# Antibody Fv mutations against the LTD domain of human Lamin tail domain-containing protein 1

Target LTD domain: EVGQFTSSSLGDVEIAEVNVKGLFVKLINSSLDKEMAIGDHILQQNVNGQTISLYRFLPNIVMQANSTVTVWAAASEAKHQPPSDFLWKEQDKFRASPDCITILCKPNGQAIAWYTPIH

Starting Fv: VH: EVQLVQSGAEVKKPGASVKVSCKASGYPFFIYTFHWVRQAPGQGLEWIGGIVPYNGKTYYRRKFQGRVTMTADTSTSTVYMELSSLRSEDTAVYYCARLSALLILPEEDFGYWGQGTLVTVSS VL: DVQVTQSPSSLSASVGDRVTITCRSSQSSYETLGFNGLSWYLHKPGKAPQLLIYDASTRASGVPDRFSGSGSGTDFTLTISSLQPEDFATYYCLQDQGNIYTFGQGTKVEIK

Backbone model:
Amino acid sequence: EVGQFTSSSLGDVEIAEVNVKGLFVKLINSSLDKEMAIGDHILQQNVNGQTISLYRFLPNIVMQANSTVTVWAAASEAKHQPPSDFLWKEQDKFRASPDCITILCKPNGQAIAWYTPIH
Amino acid sequence: EVQLVQSGAEVKKPGASVKVSCKASGYPFFIYTFHWVRQAPGQGLEWIGGIVPYNGKTYYRRKFQGRVTMTADTSTSTVYMELSSLRSEDTAVYYCARLSALLILPEEDFGYWGQGTLVTVSS
Amino acid sequence: DVQVTQSPSSLSASVGDRVTITCRSSQSSYETLGFNGLSWYLHKPGKAPQLLIYDASTRASGVPDRFSGSGSGTDFTLTISSLQPEDFATYYCLQDQGNIYTFGQGTKVEIK
Repeated sequence: EVGQFTSSSLGDVEIAEVNVKGLFVKLINSSLDKEMAIGDHILQQNVNGQTISLYRFLPNIVMQANSTVTVWAAASEAKHQPPSDFLWKEQDKFRASPDCITILCKPNGQAIAWYTPIH
Repeated sequence: EVQLVQSGAEVKKPGASVKVSCKASGYPFFIYTFHWVRQAPGQGLEWIGGIVPYNGKTYYRRKFQGRVTMTADTSTSTVYMELSSLRSEDTAVYYCARLSALLILPEEDFGYWGQGTLVTVSS
Repeated sequence: DVQVTQSPSSLSASVGDRVTITCRSSQSSYETLGFNGLSWYLHKPGKAPQLLIYDASTRASGVPDRFSGSGSGTDFTLTISSLQPEDFATYYCLQDQGNIYTFGQGTKVEIK
């Protein structure tokens, strides 16, 4: 319960996990048959009403149906292997503390998925 | 689609407390910070404080610390402001608002205000 | 607490005039990830305040392009390039200082 999170979304793509050590954020497309364009989408983290990090996907990235995409922080030492794995060299670690929410947004900033602490 | 609906006007005596509610509709409630702002007669807008609903964190203007309590009920999408030890100077219209944010969210998700609640403190 | 002062406190102008309102604070506006916490609001009697500008210079949806914002740090400006009859109101800047917010004292714009 303490330090637990829940994932919510307006559609089929949701935030499956923010790694507890801050090494990655994993997205999942739960549609069995529909791909999702995530190019230029924004992954941001917010603490106490303030945005503390912002990652923008490059253009023309597509999530296949029933697939995952992982954005890796620099501390993970993961390899950049699109379209499934994206290394974010500029961010040492994601924030995984219970005061942080993680939000996936369309290019215009509209939130479509969020990963929030359970009270 | 976003609406902030506040509770009705209140008349209070000095020394009493008042609790004003603000019910949010439209999606999503708890990822936004909510703020309380007042305007006394003949005065400008004055920020009182804000609350982050998902964890209950509050921030208050120093002059109100000790007299104000803000809470949120995520199950009803409602935020509250309670102001205690009321004085005649607390007579004002009280607004709840989603003020400008530093997030890249659609502008339609902030800059919204409730209709205001008149609180009158008179002996 | 941060001091936020608008100038002028009031003004009278004619339709078509260019109006400039300044907002100066004792501390720099909070910025994160390239976004500025300074915004401008319009307030008419009997109505809730209306957002005009956020991120120092970005117009809110539905706001006419005669409204523009500029500035950084401690000094910001709202400009109305050609004043219209519906623009009479009191204008407020709002400064974000990292979850503490401060309004300027307001600028009343009267149209003749």

Numbering is sequential along each chain. Binder residues are marked VH or VL, and unmarked residues belong to the target.

The site consists mostly of strands. CDR-H1 covers a hydrophobic patch formed by Ile101, Ile103 and Trp114, while CDR-H2 reaches the loops bearing Asn48 and Asp99. CDR-H3 lies across Ile42, Thr51 and Leu54, and VL meets the stretch from Asn48 to Ser53. All structures and binding effects described here are computed, not measured.

## 1. VH Y54F + VH P106G

The starting Fv is the first reference. VH Tyr54 hydrogen-bonds to the backbones of Asn48 and Asp99 and rests against Asp99, Ile101 and Pro117, while VH Pro106 contacts Gly109 and Gln110. Once these mutations are in the sequence, predicted affinity is lower, and they are dropped. The mutant cannot be placed reliably on the target, so its contacts are unknown. The missing hydroxyl or a more flexible CDR-H3 could be responsible.

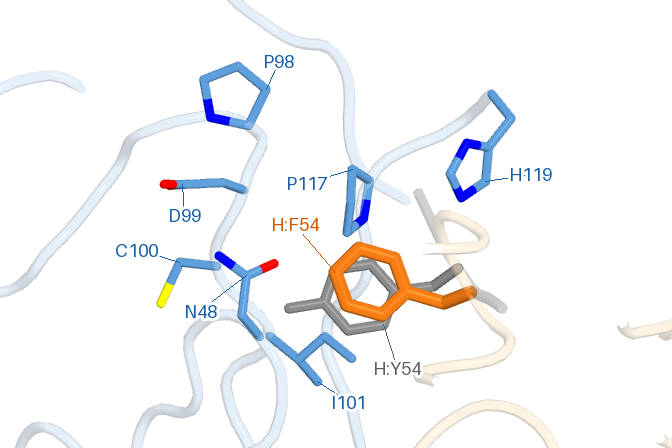
VH Y54F, with the old side chain gray, the new one orange, and target residues including Asn48, Asp99 and Ile101 blue. Only one of the repeated predictions is pictured each time, with dashes for its possible hydrogen bonds; the description keeps to bonds found in a majority of the models.

## 2. VH K57L + VH I104H + VH L105N

VH Lys57 contacts Asn48, VH Ile104 lies against Ile42 and Leu54, and VH Leu105 only grazes the target. The modelled effect on binding is about neutral, and the reference stays. VH Leu57 keeps Asn48, VH His104 keeps only Leu54, and VH Asn105 has no lasting partner. New hydrogen bonds from the VH Leu102 backbone to Gln44 and Asn46 may offset the losses, which include the VH Tyr54 bond to Asn48.

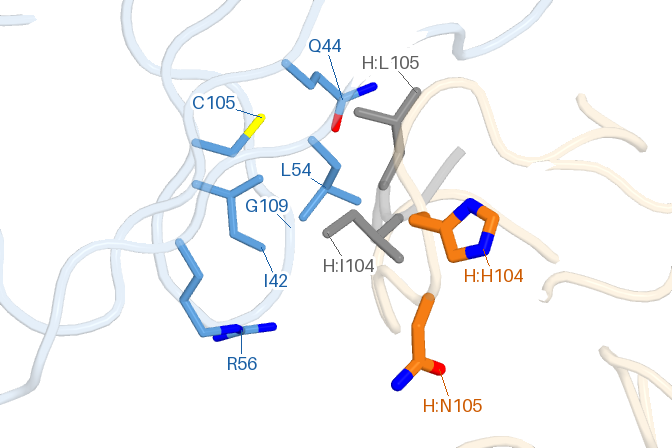
VH I104H + VH L105N with target Ile42, Gln44 and Leu54.

## 3. VH P106Q + VL Y30N

VH Pro106 sits against Gly109 and Gln110, and VL Tyr30 against Gln50. For predicted binding, the pair is largely inconsequential and is not kept. VH Gln106 contacts Asn108, while VL Asn30 just reaches Gln50. Added packing by VH Ile104 and VH Leu105 may compensate.

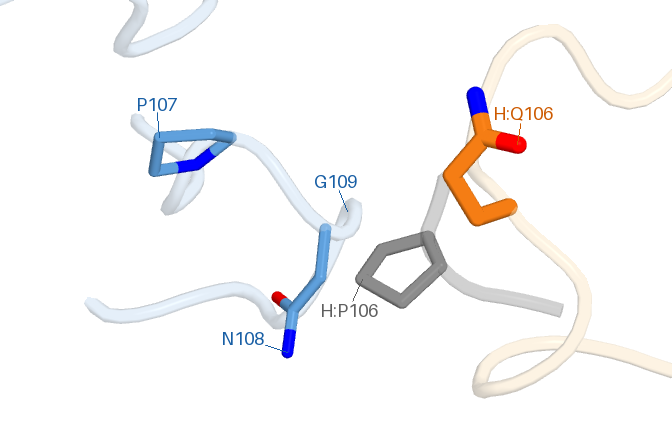
VH P106Q near target Asn108 and Gly109, with the old binder overlaid on the new pose.

## 4. VH F30I + VL N36S

VH Phe30, in CDR-H1, lies against Trp114 and Thr116, whereas VL Asn36, in CDR-L1, has no persistent target contact. The double change increases the Fv's predicted affinity, and this mutant becomes the reference. VH Ile30 only brushes those residues, and VL Ser36 remains unengaged. The contacts do not explain the gain, and neither mutation can be credited alone.

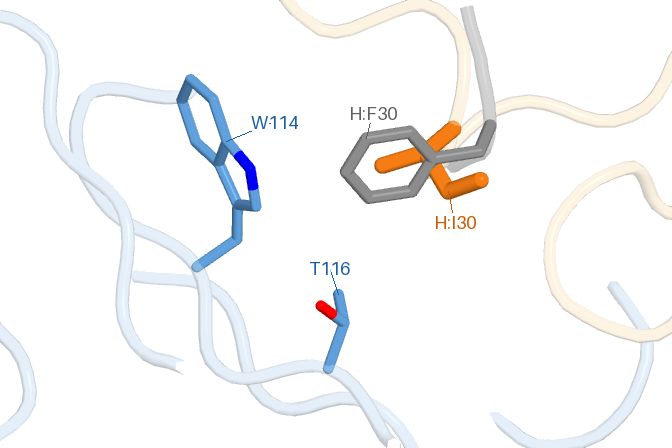
VH F30I beside target Trp114 and Thr116.

## 5. VH L103H

In the new reference, VH Leu103 of CDR-H3 makes only glancing contact with Gln44. Computed binding for the histidine mutant is essentially unaltered, so leucine stays. VH His103 is similarly marginal, now beside Thr51. A side chain so lightly engaged probably pays little for becoming polar.

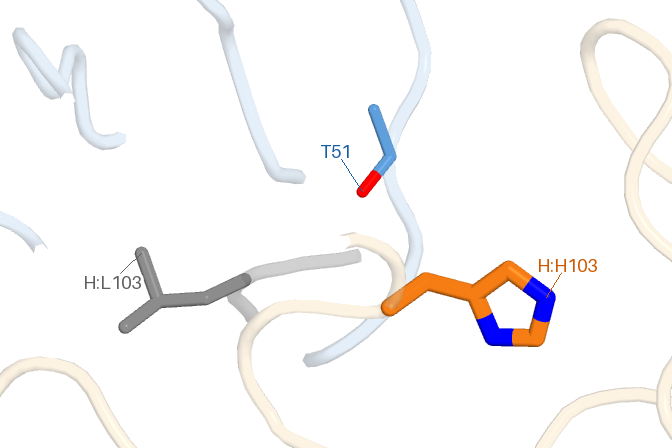
VH L103H near target Thr51, with the old binder overlaid on the new pose.

## 6. VH I30F + VH P106G

VH Ile30 skims Trp114 and Thr116, and VH Pro106 now skims Asn108 and Gly109. With phenylalanine restored and glycine introduced, affinity is expected to be lower, and the reference holds. VH Phe30 contacts Thr116 and VH Gly106 keeps the proline's light contacts, but VH Ile31 loses Ile103 and VH Ile104 loses Leu54. Glycine may loosen CDR-H3, although the reversion could equally account for the result.

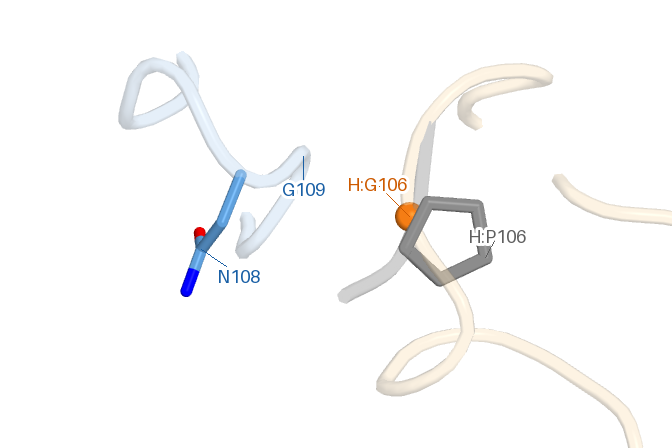
VH P106G beside target Asn108 and Gly109.

## 7. VH L102H

VH Leu102, in CDR-H3, has no stable target partner. The mutation is predicted to have little effect and is not adopted. VH His102 hydrogen-bonds to Asn46 and Thr51, but VH Tyr54 and VL Asn99 lose their bonds to the Asn48 backbone. The mutant appears to trade one set of polar contacts for another.

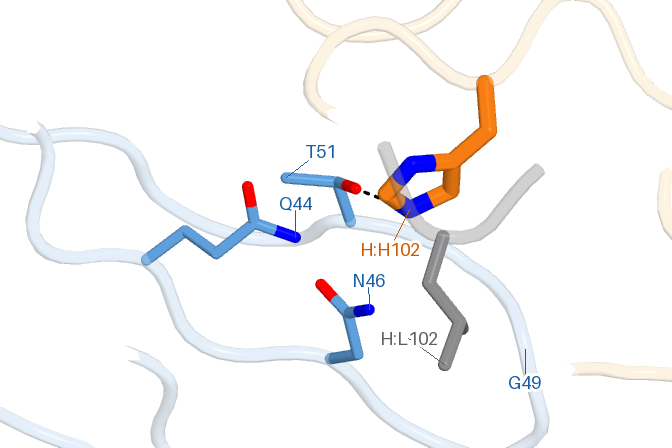
VH L102H near target Asn46 and Thr51, with the old binder overlaid on the new pose.

## 8. VH T33V + VH L103V + VH E107D

VH Thr33 grazes Gly49, VH Leu103 grazes Gln44, and VH Glu107 has no lasting contact. For modelled binding, the combination matters little, and the reference stands. VH Val33 settles against Gly49, while VH Val103 contacts Gln44 and Thr51 and bonds to Thr51 through its backbone. These gains may be cancelled as VL Tyr30 and VL Asn99 lose their hold around Gln50.

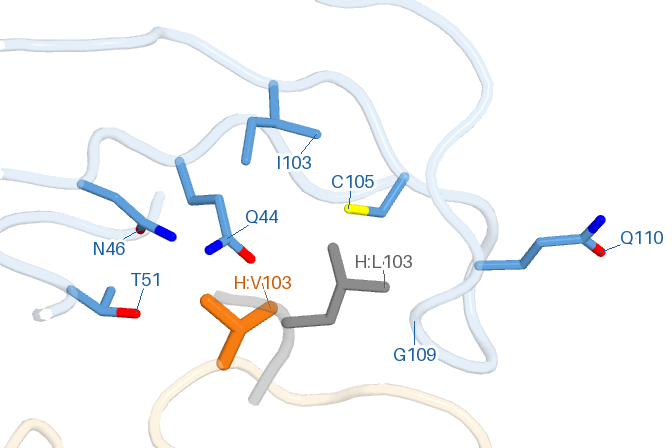
VH L103V among target Gln44, Asn46 and Thr51.

## 9. VH Y54H

VH Tyr54, in CDR-H2, bridges the Asn48 and Asp99 backbones and leans on Ile101 and Pro117. This single change greatly decreases predicted affinity and is rejected. No dependable model of the complex emerges. Histidine is shorter and more polar than tyrosine, so it plausibly cannot reach those backbone groups while also covering the nonpolar surface.

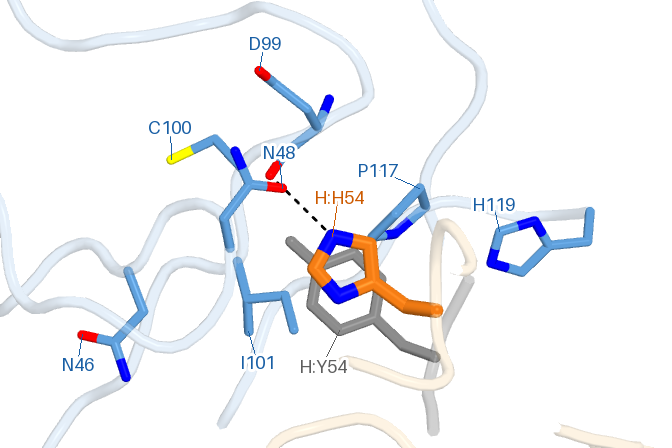
VH Y54H with target Asn48, Asp99, Ile101 and Pro117.

## 10. VH I31F + VH T33L + VL G98L

VH Ile31 covers Ile101, Ile103 and Trp114, while VH Thr33 and VL Gly98 lightly touch Gly49 and Gln50, respectively. Computed binding is about the same, and none is retained. VH Phe31 keeps the patch and adds a backbone hydrogen bond to Asn46. VH Leu33 bonds backbone to backbone with Gly49, and VL Leu98 finds no partner. The Fv shifts, however, separating VH Pro28 from Trp114 and VH Val52 from Asn48, perhaps the price of accommodating larger side chains.

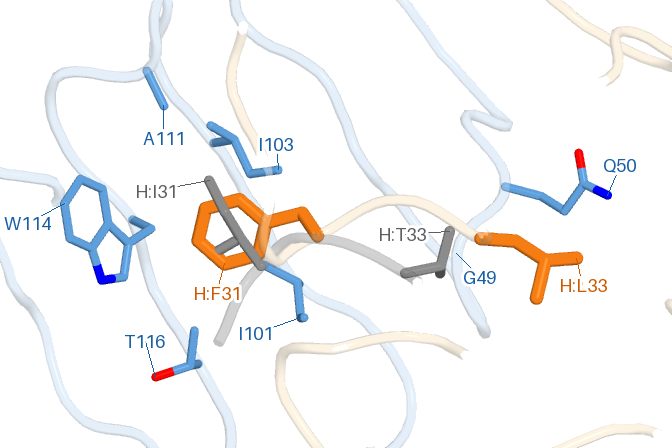
VH I31F + VH T33L with target Gly49, Ile101, Ile103 and Trp114.

## 11. VH L103V

VH Leu103, at the edge of Gln44, becomes valine with no accompanying mutation. Once valine is in place, predicted affinity is nearly unchanged, and the reference remains. VH Val103 contacts Thr51 and Leu54 as VH Ile104 gives up Leu54, suggesting that the loop merely redistributes its packing.

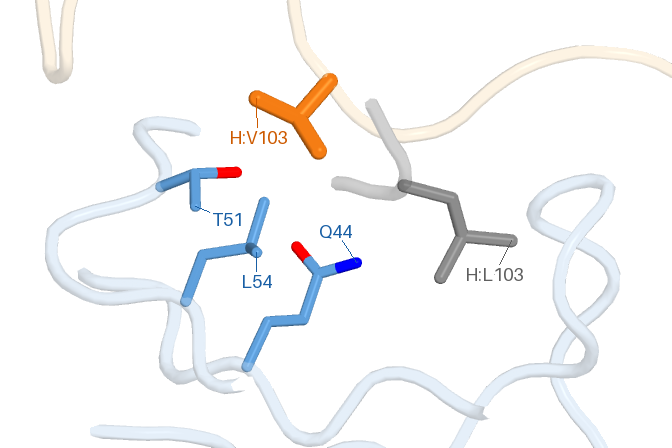
VH L103V near target Gln44, Thr51 and Leu54, with the old binder overlaid on the new pose.

## 12. VH Y59Q + VH L102T

VH Tyr59, in CDR-H2, just reaches Asn48, and VH Leu102 has no regular contact. The pair has no clear effect on modelled binding and is set aside. Neither new residue engages the target consistently, which probably explains why smaller polar side chains are tolerated.

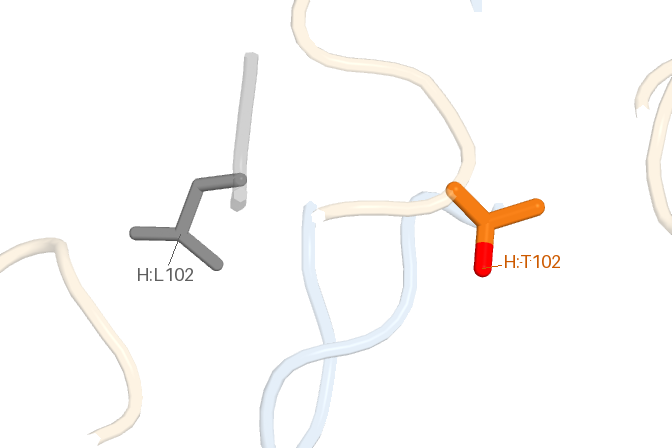
VH L102T, with the old binder overlaid on the new pose and no target residue close enough to draw.

## 13. VH Y54F + VL Y30F

Each tyrosine loses its hydroxyl: VH Tyr54 bonds to the Asn48 and Asp99 backbones, whereas VL Tyr30 simply rests on Gln50. For predicted binding, the pair is harmful and is discarded. VL Phe30 keeps Gln50, and VH Phe54 contacts Ile101, Pro117 and His119 without hydrogen bonding. Those missing bonds are the likeliest cause, though the mutations are not separated and some packing is lost elsewhere.

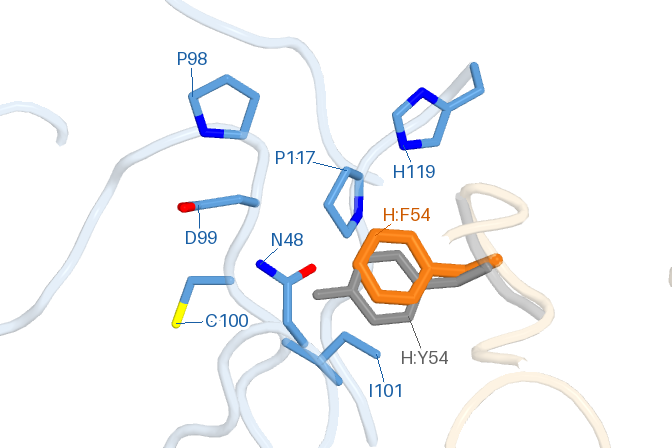
VH Y54F with target Asn48, Asp99, Pro117 and His119.

## 14. VH L103V + VH L105F + VL N99G

VH Leu103 brushes Gln44, and VH Leu105 brushes Asn108 and Gly109. VL Asn99, in CDR-L3, bonds to the Asn48 backbone and contacts Gln50. The triple change hardly alters expected affinity and is not carried forward. VH Val103 meets Gln44, Ile103 and Cys105, while VH Phe105 reaches Leu54 and forms a backbone bond with Gly109. This fuller CDR-H3 contact may balance the bond lost at VL Gly99.

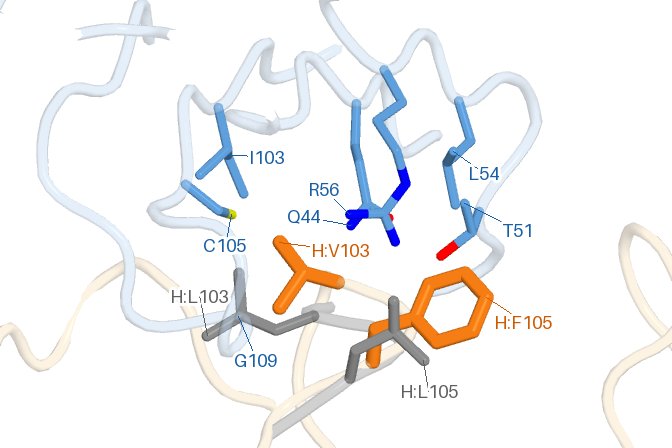
VH L103V + VH L105F with target Gln44, Leu54, Cys105 and Gly109.

## 15. VH I104P + VL E31R + VL F35Y

VH Ile104 lies against Thr51 and Leu54, while VL Glu31 and VL Phe35, in CDR-L1, have no sustained target contact. The computed result is tighter binding, and this mutant becomes the reference. VH Pro104 only grazes Leu54, and neither new VL residue engages the target, so the contacts offer no explanation. Proline might stiffen CDR-H3 in a useful shape, but the charge reversal or the added hydroxyl could also contribute.

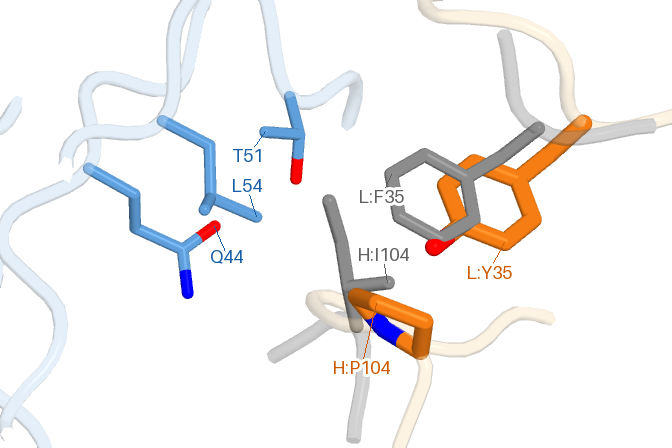
VH I104P + VL F35Y with target Gln44, Thr51 and Leu54.

## 16. VH Y27L

VH Tyr27, in CDR-H1, contacts Leu10 and Trp114 in the starting Fv but has no stable partner in the current reference. Once leucine is in the sequence, predicted affinity is higher, and the mutation is kept. VH Leu27 makes no lasting contact either, so the benefit is presumably indirect, perhaps through the shape of CDR-H1.

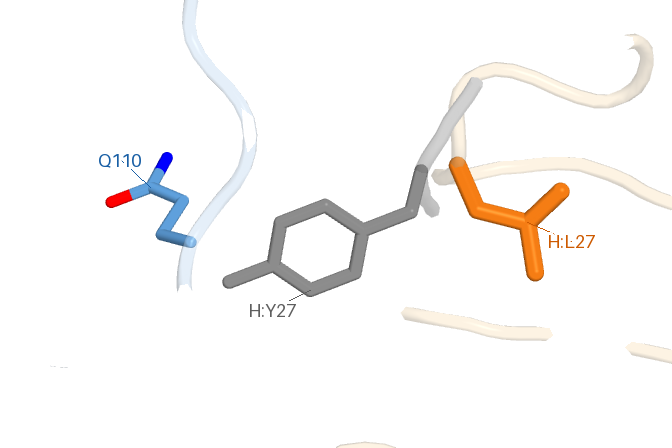
VH Y27L near target Gln110.

## The resulting design and what the target wants

The best design carries VH Y27L + VH F30I + VH I104P + VL E31R + VL F35Y + VL N36S. Its predicted binding is far better than that of the starting Fv, and its interface is modelled with confidence.

Final Fv: VH: EVQLVQSGAEVKKPGASVKVSCKASGLPFIIYTFHWVRQAPGQGLEWIGGIVPYNGKTYYRRKFQGRVTMTADTSTSTVYMELSSLRSEDTAVYYCARLSALLPLPEEDFGYWGQGTLVTVSS VL: DVQVTQSPSSLSASVGDRVTITCRSSQSSYRTLGYSGLSWYLHKPGKAPQLLIYDASTRASGVPDRFSGSGSGTDFTLTISSLQPEDFATYYCLQDQGNIYTFGQGTKVEIK

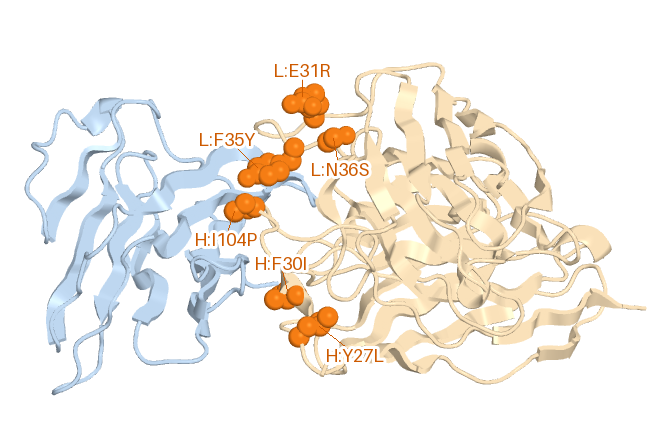
The final complex, with the target pale blue, the binder pale orange and side chains that differ from the start as orange spheres.

The predictions most clearly favor tyrosine at VH 54, with its ring against Ile101 and Pro117 and its hydroxyl within reach of the target backbone. Its bond to Asp99 may matter most, since several mutants lose the Asn48 bond at no net cost. VH 31 suits a hydrophobic side chain over Ile101, Ile103 and Trp114, with VH Pro28 also covering Trp114.

Around Asn48 and Gln50, VH Asn55 and VL Asn99 supply hydrogen bonds, while VH Val52 and VL Tyr30 provide packing. VL Leu33 covers Thr51 and Ser53. VL 30 and VL 99 nevertheless accept substitutions in combination with others. CDR-H3 presents nonpolar residues at VH 102 to 104 to target Ile103, Thr51 and Ile42. It tolerates varied side chains, and its added contacts tend to come with losses elsewhere.

The predictions also favor leucine at VH 27 and, together with their accompanying VL mutations, isoleucine at VH 30 and proline at VH 104, although direct contacts explain none of these gains. They argue strongly against histidine at VH 54. Phenylalanine there and glycine at VH 106 also look best avoided, with less certainty because each appears only alongside another mutation.